Biochemist: The target is a NifU-like protein from Actinomycetes: MGSVAEELVAQFDTMVRRDGGAVRLVSEGPDRIEVAYRPGSAGPDCSDDVCVLPQNELATLMAETLGRRSPGTELVVTVAP

The starting antibody Fv, numbered sequentially along each chain (H: heavy, L: light, target residues unprefixed), is: VH: QVQLTESGPGLVAPSQSLSITCTVSGFSLSHYQMHWVRQPPGKGLEWLVVIGSNGEKYYNSALKSRLSISKDNSKSQVFLKMNSLQTDDTAMYYCARLIVRDYWGQGTTLTVSS VL: DIELTQSPATLSVTPGDSVSLSCRASQSASFYLHWYQQKSHESPRLLIKYVLLRASGIPSRFSGSGSGTDFTLSINSVETEDFGMYFCQQSYGSILTFGGGTKLEIK

The predicted pose of the binder on its target:
Amino acid sequence: MGSVAEELVAQFDTMVRRDGGAVRLVSEGPDRIEVAYRPGSAGPDCSDDVCVLPQNELATLMAETLGRRSPGTELVVTVAP
Amino acid sequence: QVQLTESGPGLVAPSQSLSITCTVSGFSLSHYQMHWVRQPPGKGLEWLVVIGSNGEKYYNSALKSRLSISKDNSKSQVFLKMNSLQTDDTAMYYCARLIVRDYWGQGTTLTVSS
Amino acid sequence: DIELTQSPATLSVTPGDSVSLSCRASQSASFYLHWYQQKSHESPRLLIKYVLLRASGIPSRFSGSGSGTDFTLSINSVETEDFGMYFCQQSYGSILTFGGGTKLEIK
């Protein structure tokens, strides 16, 4: 059994792993979850046209999922090289 | 600028094999999955196969015994082969990149007719 | 494999109408459900990815919703350029599938 944050991270890590990405939990607080996202590689430069799933789009999907399960919890997604 | 171009034989007799090449530009095949999708005239889209950036392959279950896919990263080419063609394999064949930002070729028509 | 069933097969509408297209999965596809548009004599193009994210350049009149097994593409105030075929597609499994399509046509 994992926390809400651990389950959220596991779900989205699985999602992005198909395209070479990763999501990991950075910190979990009572009303705030921080995650690190490494986008899947698409070339030497990762831009909106080349990144598999840009940070802002992943953040939108994660926030929608989190909002259904834990309303009012803030999500912060940081891109990690 | 991303471009995908399919090249195939056009007309093939039943029981023969199809070979189609997708030539890409504007991105590296070592970084993207590449898909093949076909569409019979007047019908819907049917996904056939994917080859991953690392060369892993997954096939449409109903067609797996007749399909093969390969690529040559240095030539920016993806290759589709389908054996034992029948008339109901007549379709437009597309190569596509489907992840995040989609790109499709214009398609190449295959007609299977005696 | 996850089978996708689209309904209705055909929608006949007048420009300005708002419509909803349904896609139902035989088992959960989670958020891995995408929508494509195909106009006559053109290759398909992505409209909506991951249930709710509009692809680049797609007008805001297109929106997606749903989860799990039931998904909807909504078009608010249909424009003449919107007529054509619409396909849902899942990428939850290793094997991708398309729905059978919904034709949006002028009444």

Structural biologist: All structures and effects on binding here are computed estimates, with no experiment behind them.

Biochemist: The first trial pairs H:V100A with L:Y50I. The CDR-H3 valine rests against V52 and L53, and the CDR-L2 tyrosine against M15 and L61. In which direction does the pair push binding?

Structural biologist: Downward, by prediction, so the starting design remains the reference. The model cannot place this variant reliably, leaving its contacts unknown. Shrinking two side chains that cover hydrophobic surface may be the cause.

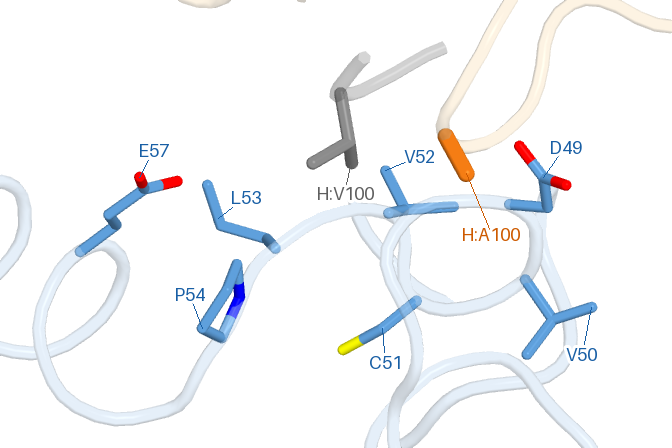
H:V100A beside target residues D49 to P54 and E57, with the old side chain gray, the new one orange and the target's residues blue. Throughout, dashed lines are the polar contacts of just the one model drawn; the description keeps to bonds found in a majority of the models.

Biochemist: In CDR-L3, L:S91 hydrogen-bonds to R18 through its backbone, and L:L96 grazes the same arginine. Is L:S91Y with L:L96S likely to harm binding?

Structural biologist: No, it is predicted to be neutral, and the reference stands. The antibody shifts, L:Y91 lies against R18, and L:S96 makes no lasting contact. The new packing may offset the lost hydrogen bond.

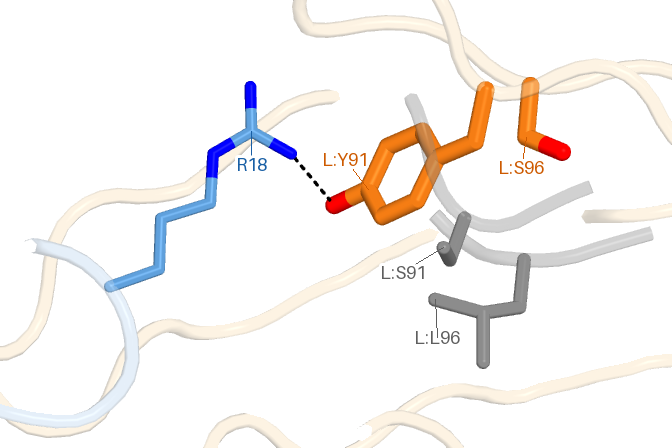
L:S91Y and L:L96S with the target's R18.

Biochemist: H:R101 forms a salt bridge with D49, and the backbone of L:G93 bonds to R18. Briefly: H:R101V plus L:G93S, and binding?

Structural biologist: No real effect is expected, so neither is kept. The pose moves and both interactions go, as do the contacts of H:Y32 with V50 and of H:V100 with V52 and L53. However, R18 gains packing from L:Y32 and a bond from the L:Y92 backbone, which may compensate.

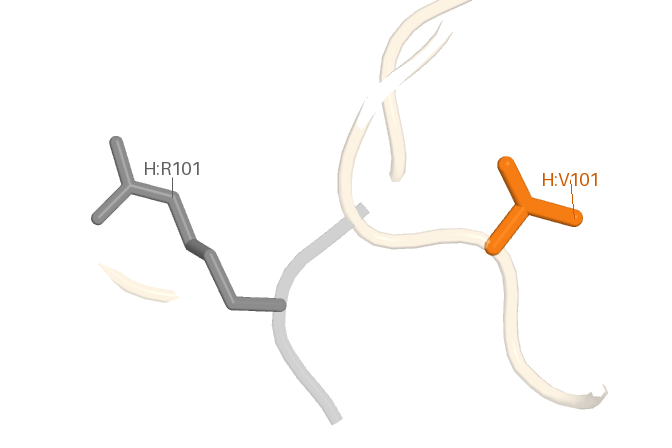
H:R101V, with the old binder laid onto the new pose and no target residue near enough to draw.

Biochemist: Next come H:H31R and L:Y92D. The CDR-H1 histidine touches A42 and bonds to its backbone, while the tyrosine has no stable partner. Which way does binding move?

Structural biologist: Upward in the predictions, making this the reference. In a shifted pose, H:R31 brushes D45 and L:D92 brushes R18. L:Y32 gains contact with R18, while H:Y32 loses its bond to V50 and H:V100 leaves L53. Both new side chains approach opposite charges, which may help, though such light contacts are a thin explanation.

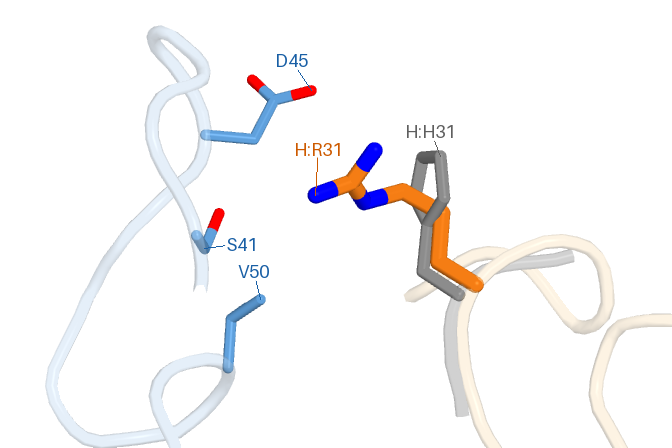
H:H31R near S41, D45 and V50, with the old binder laid onto the new pose.

Biochemist: H:G52E and H:S53R change two CDR-H2 residues that make no consistent contact with the target. Are they likely to hurt binding?

Structural biologist: No, the model expects a benefit, and both join the reference. H:R53 hydrogen-bonds to the backbone of R18, while H:E52 has no regular partner in this structure. Arginine's longer reach plausibly helps, but the trial does not separate the two mutations.

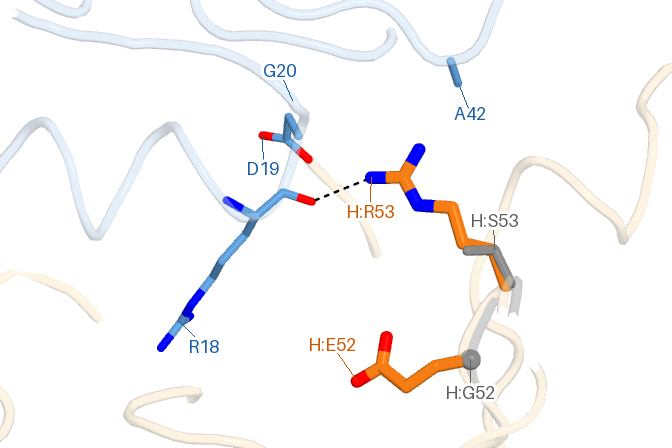
H:G52E and H:S53R near R18, D19, G20 and A42, with the old binder overlaid on the new pose.

Biochemist: H:Y32 now skims A42, D45, C46 and C51, and H:R101 leans on V50. In brief, what do H:Y32N and H:R101G do to binding?

Structural biologist: Essentially nothing, as computed, so the reference is unchanged. H:N32 has no steady contact, H:G101 only grazes V50, and L:S30 loses its hydrogen bond to Q11. Neither large side chain seems essential here.

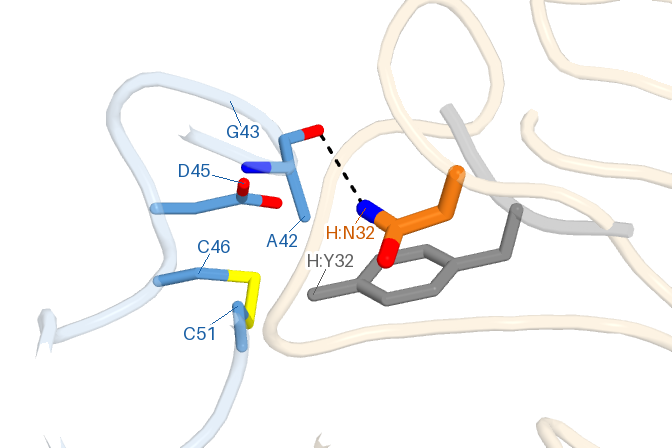
H:Y32N with A42, G43, D45, C46 and C51.

Biochemist: H:R53 bonds to the R18 backbone, and L:D92 lightly touches that residue. Where do H:R53E and L:D92I push binding?

Structural biologist: Downward, the model says, and both are dropped. H:E53 loses the hydrogen bond, while L:I92 still brushes R18. Glutamate cannot donate a bond to a backbone carbonyl, and isoleucine removes a negative charge near R18, so either could contribute.

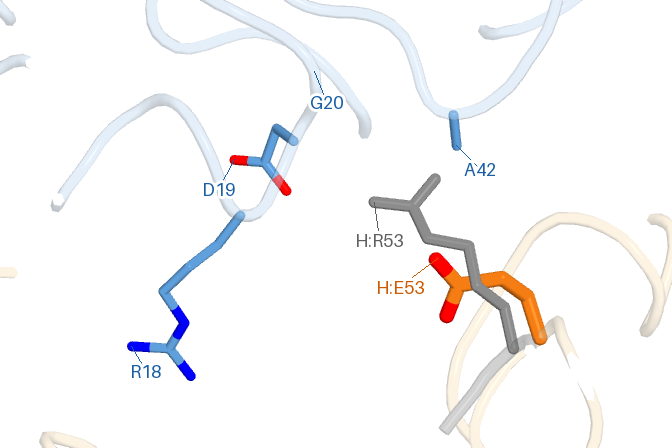
H:R53E with R18, D19, G20 and A42.

Biochemist: H:Y32N returns, now with H:V100N. The tyrosine skims the loop around D45, and the valine sits against V50, C51 and V52. Is this pair likely to be harmful?

Structural biologist: No, it is predicted to help binding and becomes the reference. H:N100 hydrogen-bonds to D19 and the C51 backbone, while H:N32 again lacks a partner. A small amide seems to suit the polar groups beside this hydrophobic patch, although neither mutation is tested alone.

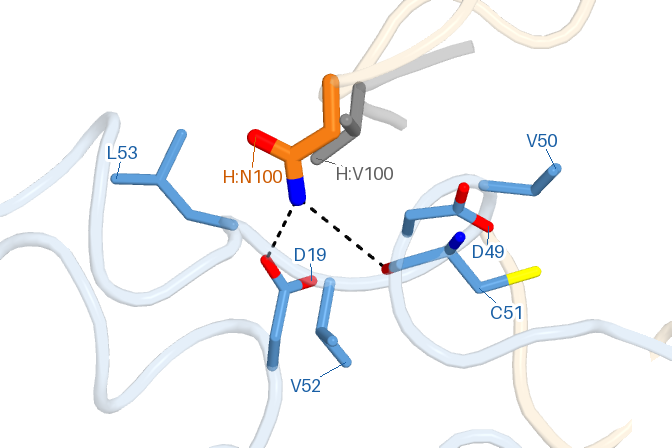
H:V100N among D19 and target residues D49 to L53.

Biochemist: H:N32 has no firm contact, and H:I99 just reaches R18 and D19. Briefly: H:N32L with H:I99N, and binding?

Structural biologist: They impair it in the model, so the reference holds. H:L32 finds no partner, and H:N99 only grazes R18. H:N100 trades its D19 bond for one to the V52 backbone, H:F27 meets V50, and H:R53 bonds to the D19 backbone. Losing the link from H:N100 to D19 may matter, but these mixed changes give no clear cause.

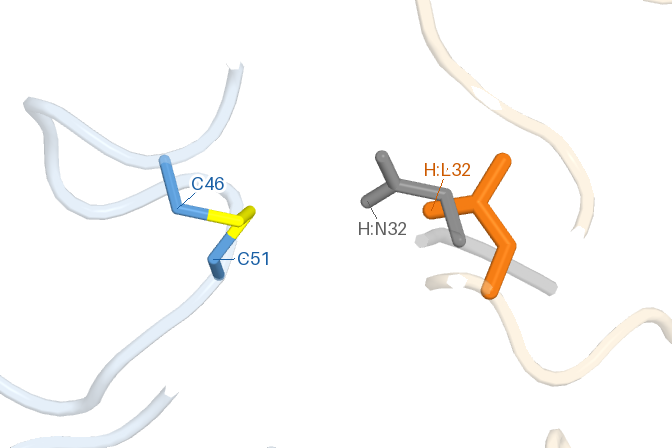
H:N32L with C46 and C51.

Biochemist: H:N32H replaces that same unengaged asparagine, and L:L52M replaces a leucine lying against L61 and E64. In which direction does binding go?

Structural biologist: Downward, by prediction, and neither is carried forward. The pose shifts, H:H32 contacts D49 and bonds to its backbone, and H:N100 gains packing with V52. L:M52 keeps the leucine's partners. The contacts do not explain the decline.

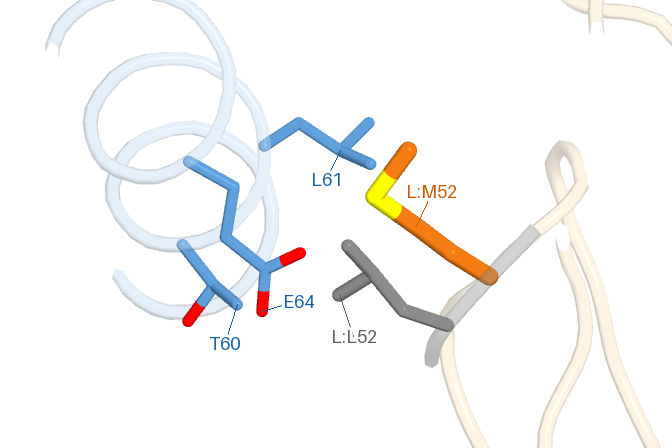
L:L52M with T60, L61 and E64.

Biochemist: On the target's helices, L:Y50 covers M15 and L61, and L:L52 meets L61 and E64. Are L:Y50R and L:L52Y likely to damage binding?

Structural biologist: Yes, the predicted loss is large, so the reference stays. L:R50 lies against L53 and L61 but gives up M15, and L:Y52 only brushes L61 and R68. H:R31 gains contact with V50. Putting a charge on hydrophobic surface while loosening the neighboring packing is a likely reason.

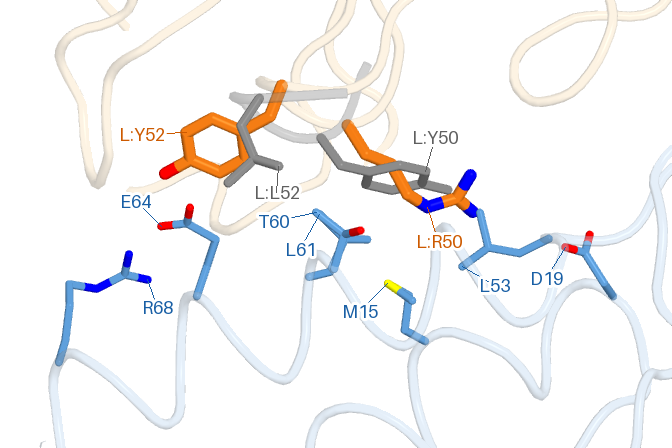
L:Y50R and L:L52Y with M15, D19, L53, T60, L61, E64 and R68.

Biochemist: Now L:L52Y, at that same site on L61 and E64, comes with H:F27K, where the phenylalanine has no settled contact. In short, what happens to binding?

Structural biologist: It is expected to weaken, and both are set aside. L:Y52 hydrogen-bonds to R68, and H:K27 skims D45, C46 and C51. D19 gains a backbone bond from H:R53 and a salt bridge with H:R97, but H:N100 loses its bond to C51. Both trials with L:L52Y give up the leucine's packing, suggesting that tyrosine fits this spot poorly.

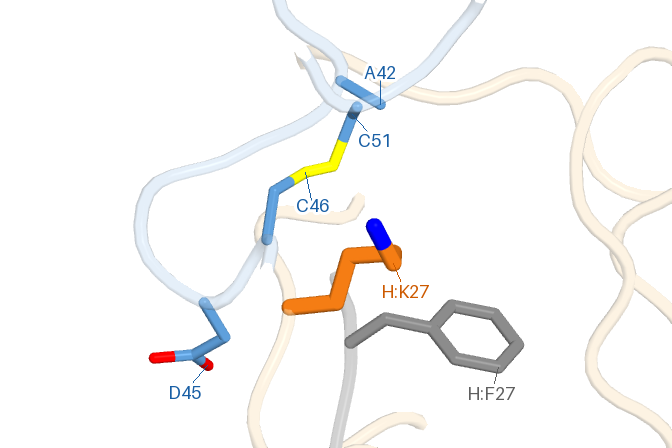
H:F27K with A42, D45, C46 and C51.

Biochemist: In the current reference, H:E52 forms a salt bridge with R18, and H:R53 lightly touches R18, D19 and G20. Which way do H:E52W and H:R53E push binding?

Structural biologist: Sharply downward in the predictions, so neither is kept. H:W52 rests on R18 without pairing its charge, H:E53 has no stable contact, and H:N100 loses its C51 bond. The missing salt bridge and a new acid near D19 could both be costly.

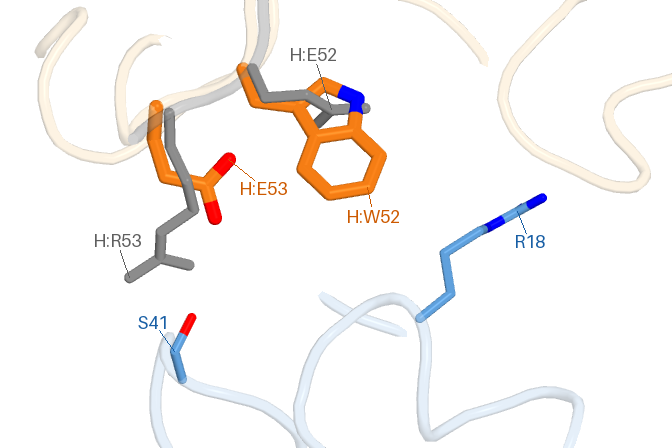
H:E52W and H:R53E near R18 and S41, with the old binder laid onto the new pose.

Biochemist: H:L98 makes no lasting contact, while L:F31 in CDR-L1 sits against Q11, F12 and M15. Are H:L98T and L:F31W likely to harm binding?

Structural biologist: No, the computed effect is beneficial, and this becomes the reference. L:W31 spans F12, M15, L61, E64 and R68 and hydrogen-bonds to T65. H:T98 has no regular partner, and H:N100 exchanges its C51 bond for packing with V52. The larger indole probably helps by bridging two helical stretches and offering an NH donor, though H:L98T may also contribute.

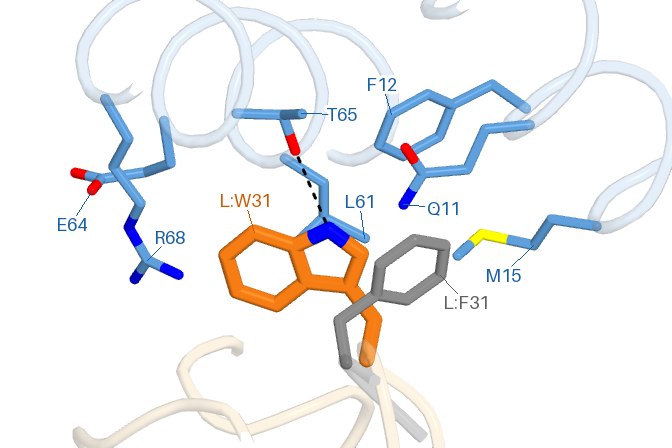
L:F31W with Q11, F12, M15, L61, E64, T65 and R68.

Biochemist: H:I99 now lacks a steady partner, and L:S30 grazes Q11. Briefly: H:I99N plus L:S30N, and binding?

Structural biologist: No appreciable effect is predicted, so the reference stands. H:N99 hydrogen-bonds to D19 and L:N30 to Q11. These bonds may merely replace ones that the same groups would make with water.

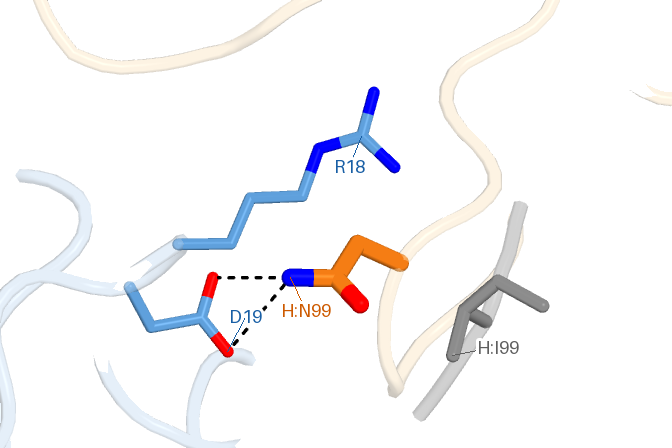
H:I99N with R18 and D19.

Biochemist: Which design comes out best overall?

Structural biologist: The one carrying H:H31R, H:Y32N, H:G52E, H:S53R, H:L98T, H:V100N, L:F31W and L:Y92D. It is predicted to bind far better than the start, with moderate confidence in its modeled interface.

Its sequence is: VH: QVQLTESGPGLVAPSQSLSITCTVSGFSLSRNQMHWVRQPPGKGLEWLVVIERNGEKYYNSALKSRLSISKDNSKSQVFLKMNSLQTDDTAMYYCARTINRDYWGQGTTLTVSS VL: DIELTQSPATLSVTPGDSVSLSCRASQSASWYLHWYQQKSHESPRLLIKYVLLRASGIPSRFSGSGSGTDFTLSINSVETEDFGMYFCQQSDGSILTFGGGTKLEIK

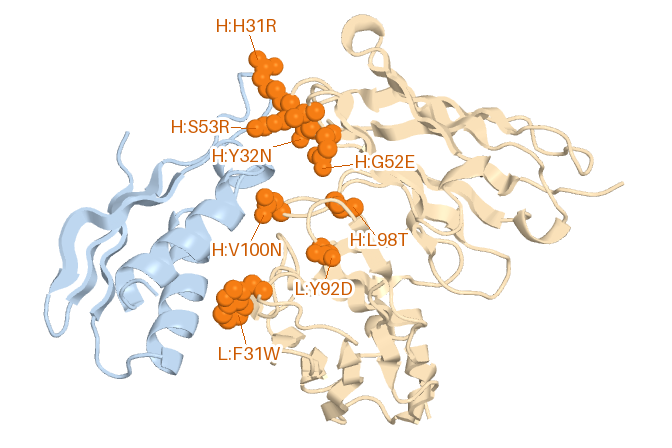
The whole final complex, with the target pale blue, the binder pale orange and the side chains that differ from the start as orange spheres.

Biochemist: So what does this target want from a binder?

Structural biologist: On its helices, the predictions favor aromatic and aliphatic side chains from the light chain. L:W31, L:Y32 and L:Y50 gather around M15, L:L52 and L:L53 help cover L61, and L:K49 pairs with E57. Its loops favor mostly polar partners: a small amide at H:100 for D19, arginine at H:53 beside D19, and the L:G93 backbone for R18. Glutamate at H:52 also appears useful, though its salt bridge to R18 is not seen in every model. H:R101 rests on V50 but seems replaceable.

The predictions argue against isoleucine or arginine at L:50, tyrosine at L:52, an acid at H:53 and a bulky aromatic at H:52. Since the mutations come in pairs, each of these preferences is an inference. Extra hydrogen bonds do not reliably improve predicted binding, so the safer choice is to add them only where the hydrophobic packing on the helices survives.